The target is a signal-transduction protein containing cAMP-binding and CBS domains, from Pyrobaculum.

Target sequence, possibly a single domain: MKVKSLASTPAVTAPPETPIREIAAIMVRRRIGLVVLTRSEELVGVISERDIVRAVAQDIDMAKPAETIATRHVVTIDAEADIKEAVALFRRHNIRHLVVVNKGQIYGVLSIRDLVREKELLAGLEEYATVQADALWIVGD

Starting nanobody, with both chains numbered sequentially: DVQLQESGGGLVQAGGSLRLSCAASGSNVKFQGMGWWRQAPGKEREFVARINDLGFTSLADSVKGRFTISIDSAENTLALQMNRLKPEDTAVYYCFANDNKFYWGQGTQVTVSS

In silico complex, binder last:
Amino acid sequence: MKVKSLASTPAVTAPPETPIREIAAIMVRRRIGLVVLTRSEELVGVISERDIVRAVAQDIDMAKPAETIATRHVVTIDAEADIKEAVALFRRHNIRHLVVVNKGQIYGVLSIRDLVREKELLAGLEEYATVQADALWIVGD
Amino acid sequence: DVQLQESGGGLVQAGGSLRLSCAASGSNVKFQGMGWWRQAPGKEREFVARINDLGFTSLADSVKGRFTISIDSAENTLALQMNRLKPEDTAVYYCFANDNKFYWGQGTQVTVSS
């Protein structure tokens, strides 16, 4: 299964100069847990809900630019990659989101929740297929 | 200032083989991923193959079993081994690499004659 089949697209982006408070407002309004910071289509960083919670705990001024608390090492994955690669990247980097790129452009975001939801759906489909196969074997036995 | 340079394109008969190479220069950038895209006349650029810094690979269905992608870490070069070439493989092949920025090579022509 390709990453592009599960990714949320388009990515929600903001300029790195955007106040932290405004990033939090975007997250609430759009019901998302990650905002991608871009300058001229270049990845500058990402801000997660966890980053904002940490900033609050550290008593950081919410009027400061988002880039001041952003995670600057942005882990990416190509839209044409297999989801097994996404699993490896989540584990290797101990992260919950990947920025998805396609044809040299920011395409979307893949979260670990997207993989868990798809795994649960596929497990349900596999269980249904197994039940049908077992019924055939029982009859044919 | 990163530059990608393709080499190894050319004219080959159907059933033949070519090996494309892509060298990165201009800085000591460690890429998260590298790959190959191709564009035939009058068509959109299409995915061919990619590899990431963990060694995961993906190939387009149309080239699986015929093409192999690899990185020569000693020379920091990307390679595409193309076997059993078909006329349908005729295209300009572009090297692609990324970190936070996205880089494209200028392309190399591959022509497969029947």
């Amino acid at each position: 299964m390709k990453v592009k089949s599960l990714a949320s697209t388009p990515a929600v982006t903001a300029p790195p100069e955007t106040p932290i408070r405004e990033i939090a407002a975007i997250m609430v309004r759009r019901r998302i847990g990650l905002v991608v910071l871009t300058r001229s289509e270049e990845l500058v960083g990402v801000i997660s809900e966890r980053d904002i919670v940490r900033a609050v705990a550290q008593d950081i001024d919410m009027a400061k630019p988002a880039e001041t608390i952003a995670t600057r090492h942005v882990v990416t994955i190509d839209a044409e990659a297999d989801i097994k690669e996404a699993v490896a990247l989540f584990r290797r980097h101990n992260i919950r989101h990947l920025v998805v790129v396609n044809k040299g452009q920011i395409y979307g975001v893949l979260s670990i929740r997207d993989l868990v939801r798809e795994k649960e759906l596929l497990a349900g489909l596999e269980e249904y297929a197994t039940v049908q196969a077992d019924a055939l074997w029982i009859v044919g036995d | 200032d990163v530059q990608l340079q393709e080499s190894g394109g050319g004219l080959v008969q159907a059933g033949g083989s070519l090996r494309l190479s892509c060298a990165a220069s201009g800085s000591n950038v460690k890429f998260q991923g590298m790959g190959w895209w191709r564009q035939a006349p009058g068509k959109e650029r299409e995915f061919v193959a990619r590899i990431n810094d963990l060694g995961f690979t993906s190939l387009a269905d149309s080239v699986k079993g015929r093409f192999t992608i690899s990185i020569d870490s000693a020379e920091n070069t990307l390679a595409l081994q193309m076997n059993r070439l078909k006329p349908e493989d005729t295209a300009v092949y572009y090297c692609f690499a990324n970190d936070n920025k996205f880089y494209w090579g200028q392309g190399t022509q591959v022509t497969v004659s029947s």

Nothing here is measured; every structure and every effect on binding is predicted.

## Trial 1: Arg50Lys

The mutant is Arg50Lys, classified as strongly affinity-reducing in the prediction. In the baseline, the best design so far, CDR2's Arg50 lies against target Asp78 and Ala81 and forms a salt bridge with Glu85. The lysine variant has no reliable pose. Lysine keeps the charge, so arginine's reach and broad guanidinium group probably matter too.

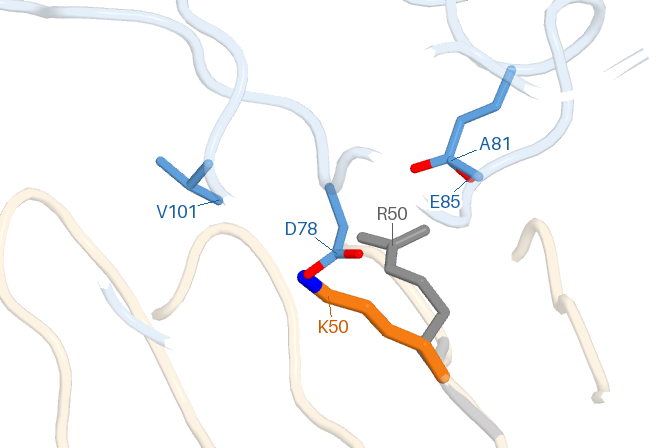
Arg50Lys is laid onto the earlier pose near target Asp78, Ala81 and Glu85, with the old side chain gray, the new one orange and target residues blue. In every panel, a dashed line is a polar contact in that particular model; the text counts only contacts that most of the models share.

## Trial 2: Asn100Gln

For Asn100Gln, the model expects binding to fall. CDR3's Asn100 rests against Leu43, on a target strand, and the two share a backbone hydrogen bond. Glutamine keeps the amide and adds one methylene, but this variant cannot be placed with confidence, leaving the drop unexplained.

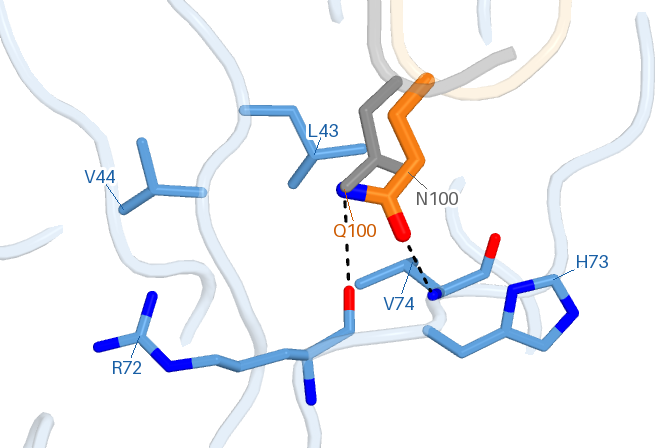
Asn100Gln is shown with target Leu43, Arg72 and Val74.

## Trial 3: Phe102Tyr

Following Phe102Tyr, the nanobody is predicted to bind far less tightly. CDR3's Phe102 sits against target Leu43, Val101, Gly104 and Ile106, a largely nonpolar patch. No dependable pose emerges with tyrosine, whose added hydroxyl may be hard to accommodate there.

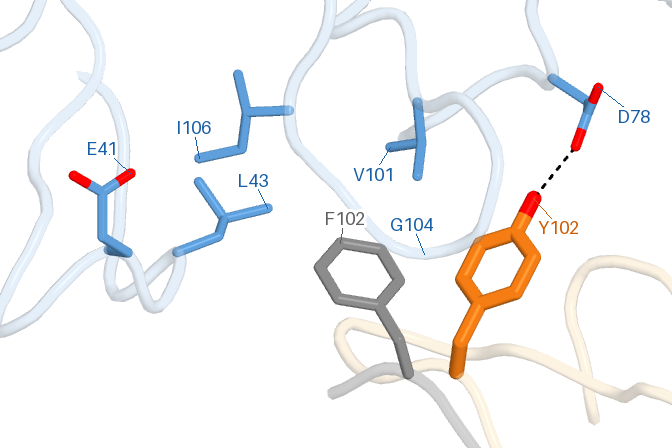
Phe102Tyr is shown with target Leu43, Val101, Gly104 and Ile106.

## Trial 4: Asn100Thr and Phe102Trp

In the calculation, Asn100Thr with Phe102Trp appears to compromise binding severely. Threonine puts a branched side chain where CDR3 meets target Leu43, and tryptophan brings a larger ring to the patch around target Val101. The pose is uncertain, and neither substitution can be blamed alone.

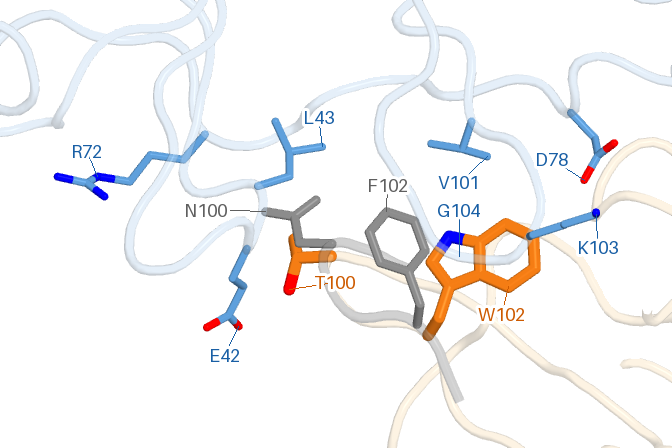
Asn100Thr and Phe102Trp are shown with target Leu43, Val101 and Gly104.

## Trial 5: Asn52Ile

Asn52Ile is classed as a large predicted loss of affinity. CDR2's Asn52 touches and hydrogen-bonds to Glu85 on a target helix, whereas the isoleucine variant finds no convincing pose. Isoleucine's side chain cannot donate that bond, so it likely crowds a carboxylate while offering nothing in return.

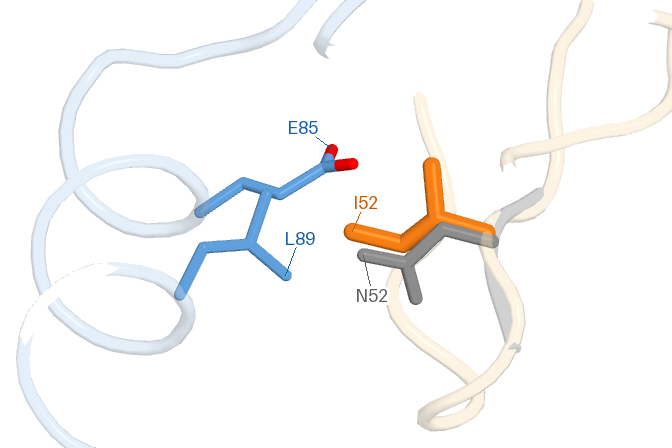
Asn52Ile is laid onto the earlier pose beside target Glu85 and Leu89.

## Trial 6: Gly33Ser and Asn52Ser

For Gly33Ser with Asn52Ser, the model expects binding to rise. CDR1's Gly33 has no lasting target contact, but Ser33 hydrogen-bonds to target Asp78. Ser52 retains the bond to target Glu85 with a smaller side chain.

Nearby, binder Arg50 gains a salt bridge to target Asp78 and contact with Glu80, and binder Ser58 bonds to that glutamate's backbone. Small hydroxyl donors seem to suit this acidic surface, though their separate shares are unknown. Both serines enter the baseline.

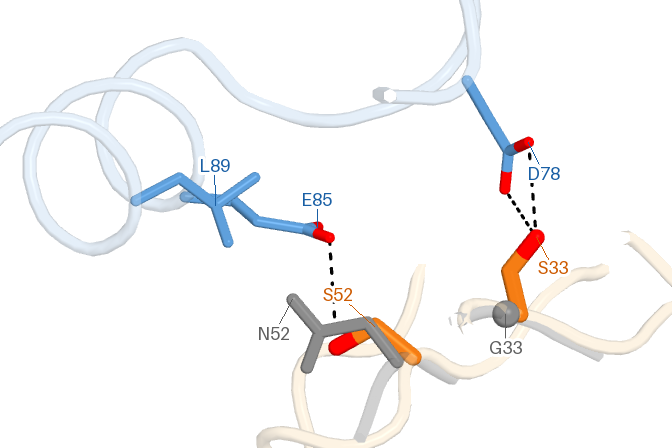
Gly33Ser and Asn52Ser are shown with target Asp78 and Glu85.

## Trial 7: Asn100Arg

Following Asn100Arg, binding is predicted to be much weaker. In the current baseline, Asn100 contacts target Leu43 and Val74 and hydrogen-bonds to the Val74 backbone. Arginine only grazes target Leu43 and Arg72, perhaps disfavored by the latter's like charge. Binder Phe56 gains contact with target Lys84, but binder Ser58 loses its bond to target Glu80, and binder Phe102 leaves target Gln105.

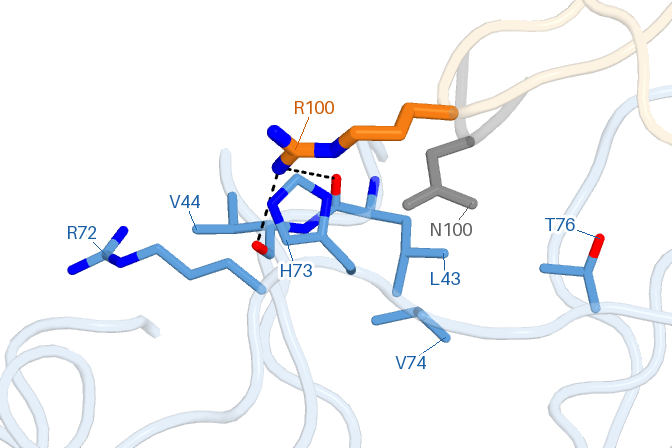
Asn100Arg is shown with target Leu43, Arg72 and Val74.

## Trial 8: Asp53Ser

By the model's account, Asp53Ser appears to boost binding. Neither residue at this CDR2 position holds a steady target contact, so the contacts do not explain the gain. Removing a negative charge from a loop that faces an acidic surface is one possible reason. Ser53 is carried forward.

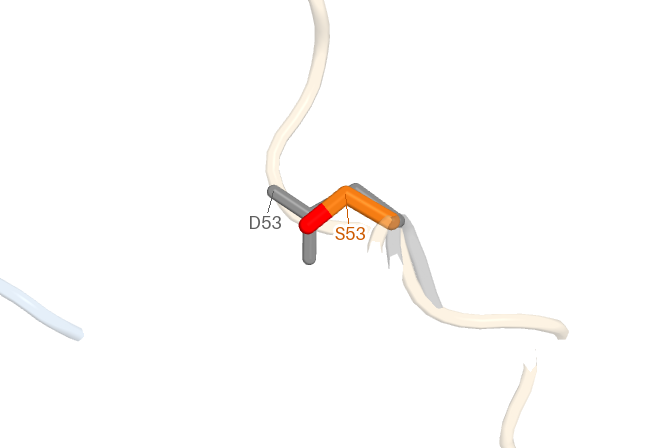
Asp53Ser is shown with no target residue close enough to draw.

## Trial 9: Phe102Ile

The predicted classification for Phe102Ile is strongly affinity-reducing. Phe102 now covers target Val101, Gly104 and Gln105, while isoleucine reaches only Gly104. Binder Phe96 also loses target Gly104, and binder Ser52 loses its bond to target Glu85. Hydrophobicity alone seems insufficient; the flat ring probably supplies the shape.

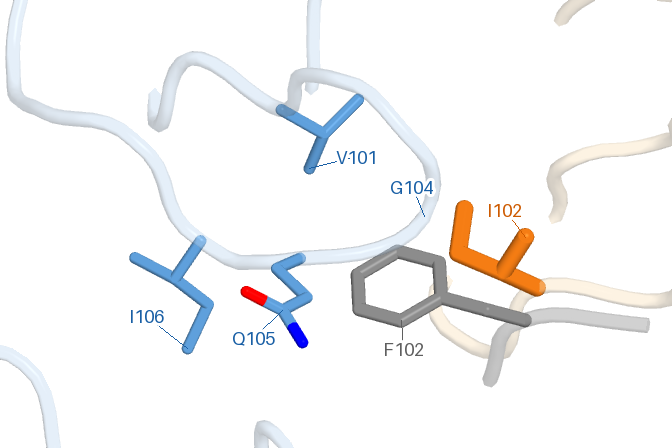
Phe102Ile is shown with target Val101, Gly104 and Gln105.

## Trial 10: Ser33Tyr and Leu54Gln

For Ser33Tyr with Leu54Gln, the model expects binding to fall sharply. Tyrosine replaces the small donor to target Asp78 with a bulky ring. Glutamine makes CDR2 more polar where Leu54 leans on the target helix at Leu89 and Arg92. Either could be costly, and no trustworthy pose is available to say more.

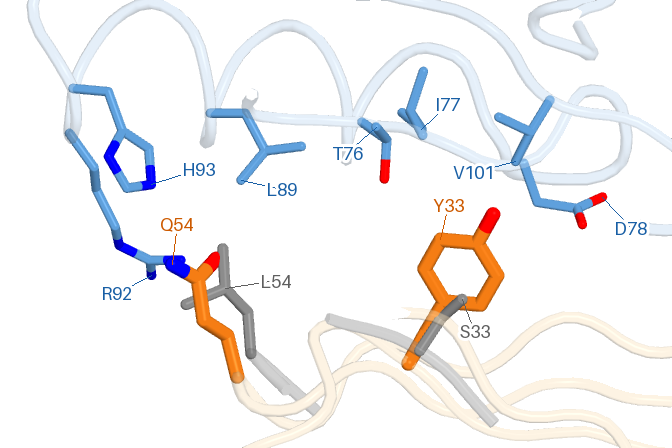
Ser33Tyr and Leu54Gln are shown with target Asp78, Leu89 and Arg92.

## Trial 11: Phe56Leu and Phe102Ile

Following Phe56Leu and Phe102Ile, the nanobody is expected to bind far less tightly. CDR2's Phe56 lies along the target helix at Lys84, Glu85 and Ala88, and Phe102 covers target Val101, Gly104 and Gln105. Without both rings, the placement is unresolved. Phe102Ile is already damaging alone, so this says little about Leu56.

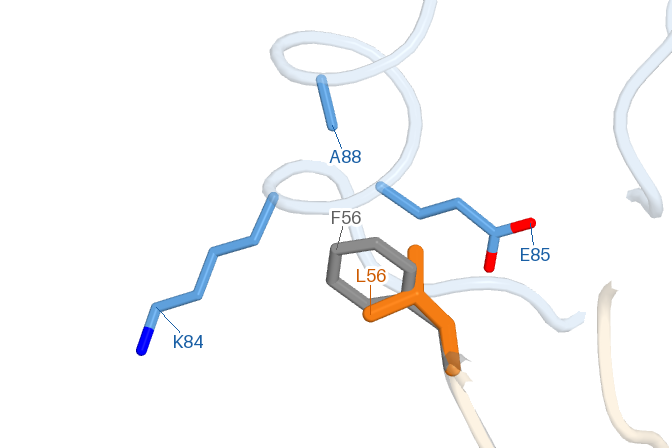
Phe56Leu is laid onto the earlier pose beside target Lys84, Glu85 and Ala88.

## Trial 12: Ser33Ala

In the prediction, Ser33Ala appears to compromise binding heavily. Removing the hydroxyl removes the hydrogen bond to target Asp78. Binder Arg50 also loses its salt bridge to that aspartate, and binder Gln32 its bonds to the backbone of target Val74 and Thr76.

New contacts from binder Trp37, Ser58 and Leu59, to target Glu80, Ala81 and Lys2 respectively, do not compensate. This single substitution suggests that the hydroxyl supports the surrounding polar network.

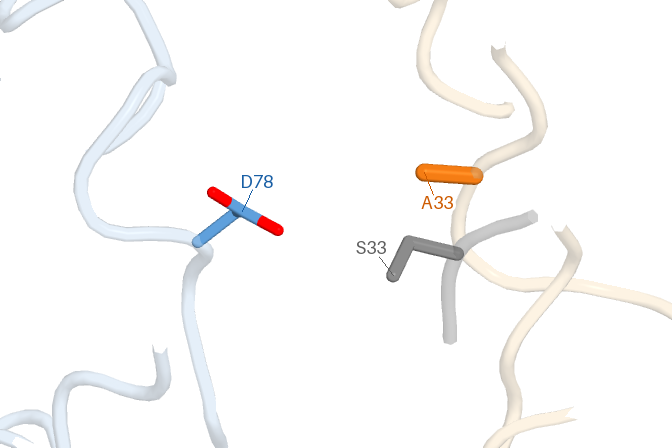
Ser33Ala is shown with target Asp78.

## Trial 13: Phe96Val

Phe96Val is classified as markedly affinity-reducing by the model. Phe96, at the base of CDR3, rests on Gly104 in a target loop, and valine keeps no consistent contact. Glycine leaves its backbone exposed for a ring to lie against, and valine is probably too short to reach it.

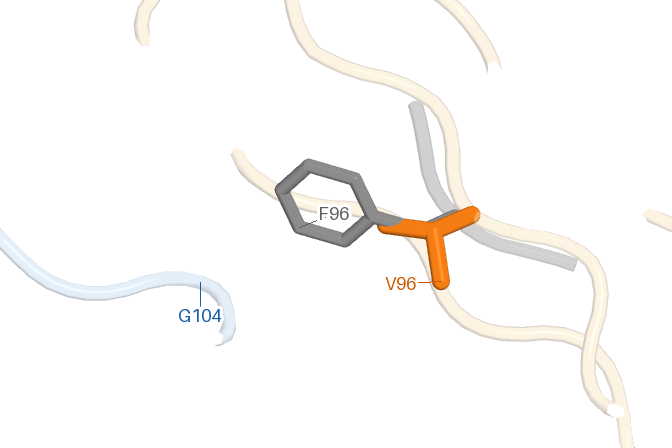
Phe96Val is shown with target Gly104.

## Trial 14: Arg50Gln and Phe102Ser

For Arg50Gln with Phe102Ser, the model expects a steep fall in binding. Neutral Gln50 still touches target Asp78 and Ala81, but gives up Glu80 and the salt bridges to Asp78 and Glu85. Ser102 touches target Gly104 and bonds to its backbone, yet leaves Val101 and Gln105. Binder Ser33 also loses its bond to target Asp78. Lost charge pairing and lost packing may both contribute.

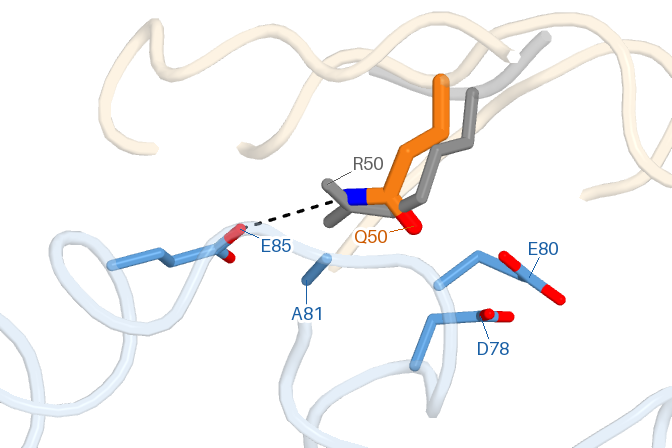
Arg50Gln is shown with target Asp78, Glu80, Ala81 and Glu85.

## Trial 15: Phe102Asn

Following Phe102Asn, predicted binding is far weaker. Like serine, asparagine touches target Gly104 and bonds to its backbone while abandoning Val101 and Gln105. Binder Asp99 gains a hydrogen bond to target His73, but binder Ser33 and Arg50 lose their polar links to target Asp78, and Arg50 loses target Glu80. New hydrogen bonds apparently cannot replace the ring's fit.

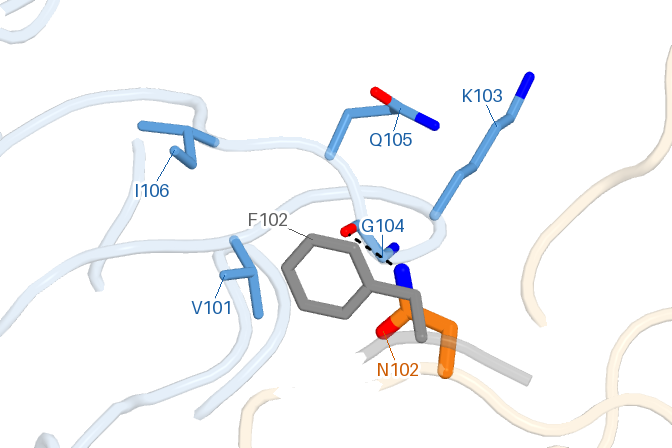
Phe102Asn is shown with target Val101, Gly104 and Gln105.

## Trial 16: Met34Arg and Asn100Gln

According to the calculation, Met34Arg with Asn100Gln appears to boost binding. CDR1 position 34 has no steady target contact before or after. Gln100 keeps asparagine's packing against target Leu43 and Val74, and extends its hydrogen bonding from the Val74 backbone to those of Leu43 and Arg72 as well.

The longer amide plausibly bridges these sites, but Asn100Gln alone is unfavorable in the starting design. The difference could come from Arg34 or from the three serines added since, so neither substitution earns sole credit. Both join the baseline.

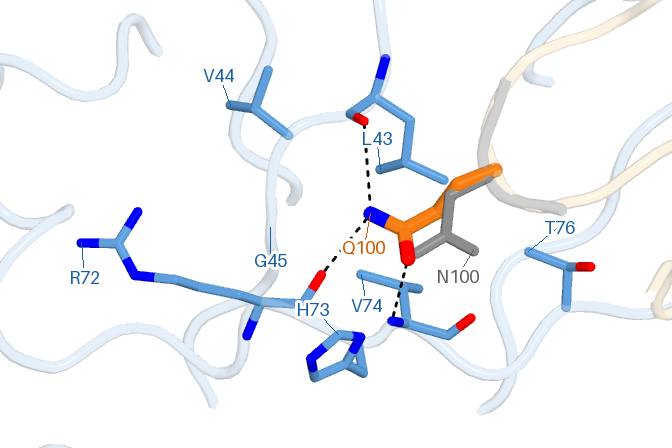
Asn100Gln is shown with target Leu43, Arg72 and Val74.

## Trial 17: Arg50Trp and Leu54Phe

The double mutant Arg50Trp and Leu54Phe is classed as a large predicted loss of affinity. Tryptophan cannot form Arg50's salt bridges to target Asp78 and Glu85, and phenylalanine adds bulk where Leu54 meets target Leu89 and Arg92. The pose is unreliable. The loss fits the other replacements of Arg50, but the effect of Phe54 remains unknown.

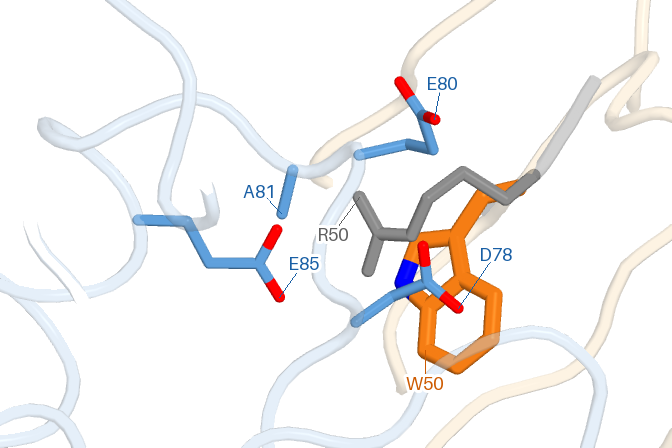
Arg50Trp is shown with target Asp78, Glu80, Ala81 and Glu85.

## What the target favors

The best design is the baseline from trial 16, carrying Gly33Ser, Met34Arg, Asn52Ser, Asp53Ser and Asn100Gln. It is predicted to bind far better than the starting nanobody, with a confidently modelled interface.

Final sequence: DVQLQESGGGLVQAGGSLRLSCAASGSNVKFQSRGWWRQAPGKEREFVARISSLGFTSLADSVKGRFTISIDSAENTLALQMNRLKPEDTAVYYCFANDQKFYWGQGTQVTVSS

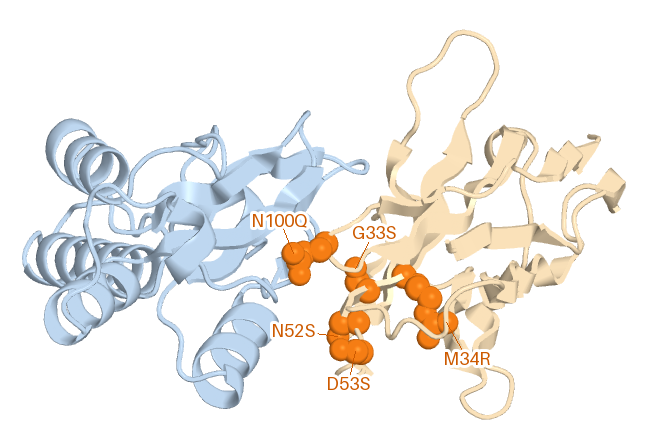
The final complex is shown with the target pale blue, the binder pale orange and the side chains that differ from the start as orange spheres.

At the target's acidic Asp78 and Glu85, the predictions favor binder Arg50 bridging both, flanked by small hydrogen-bond donors at 33 and 52. Around target Val101, Gly104 and Gln105, they favor phenylalanine at binder positions 96 and 102. Toward the backbone of target Leu43, Arg72 and Val74, they favor an amide at binder position 100, with glutamine preferred only in the final combination. Binder Ser53 is favored over aspartate despite making no steady contact.

Binder Leu54 and Phe56 cover the target helix, though neither is tested alone. Untested supporting contacts include binder Gln32 and Asn98 at target Thr76, binder Phe47 and Ser58 at target Glu80, and framework Trp37, Glu44, Arg45 and Trp104 at target Lys103.

The predictions argue against alanine at binder position 33, isoleucine at 52, valine at 96 and arginine at 100. They also disfavor replacing Arg50 or Phe102, even with relatives as close as lysine and tyrosine.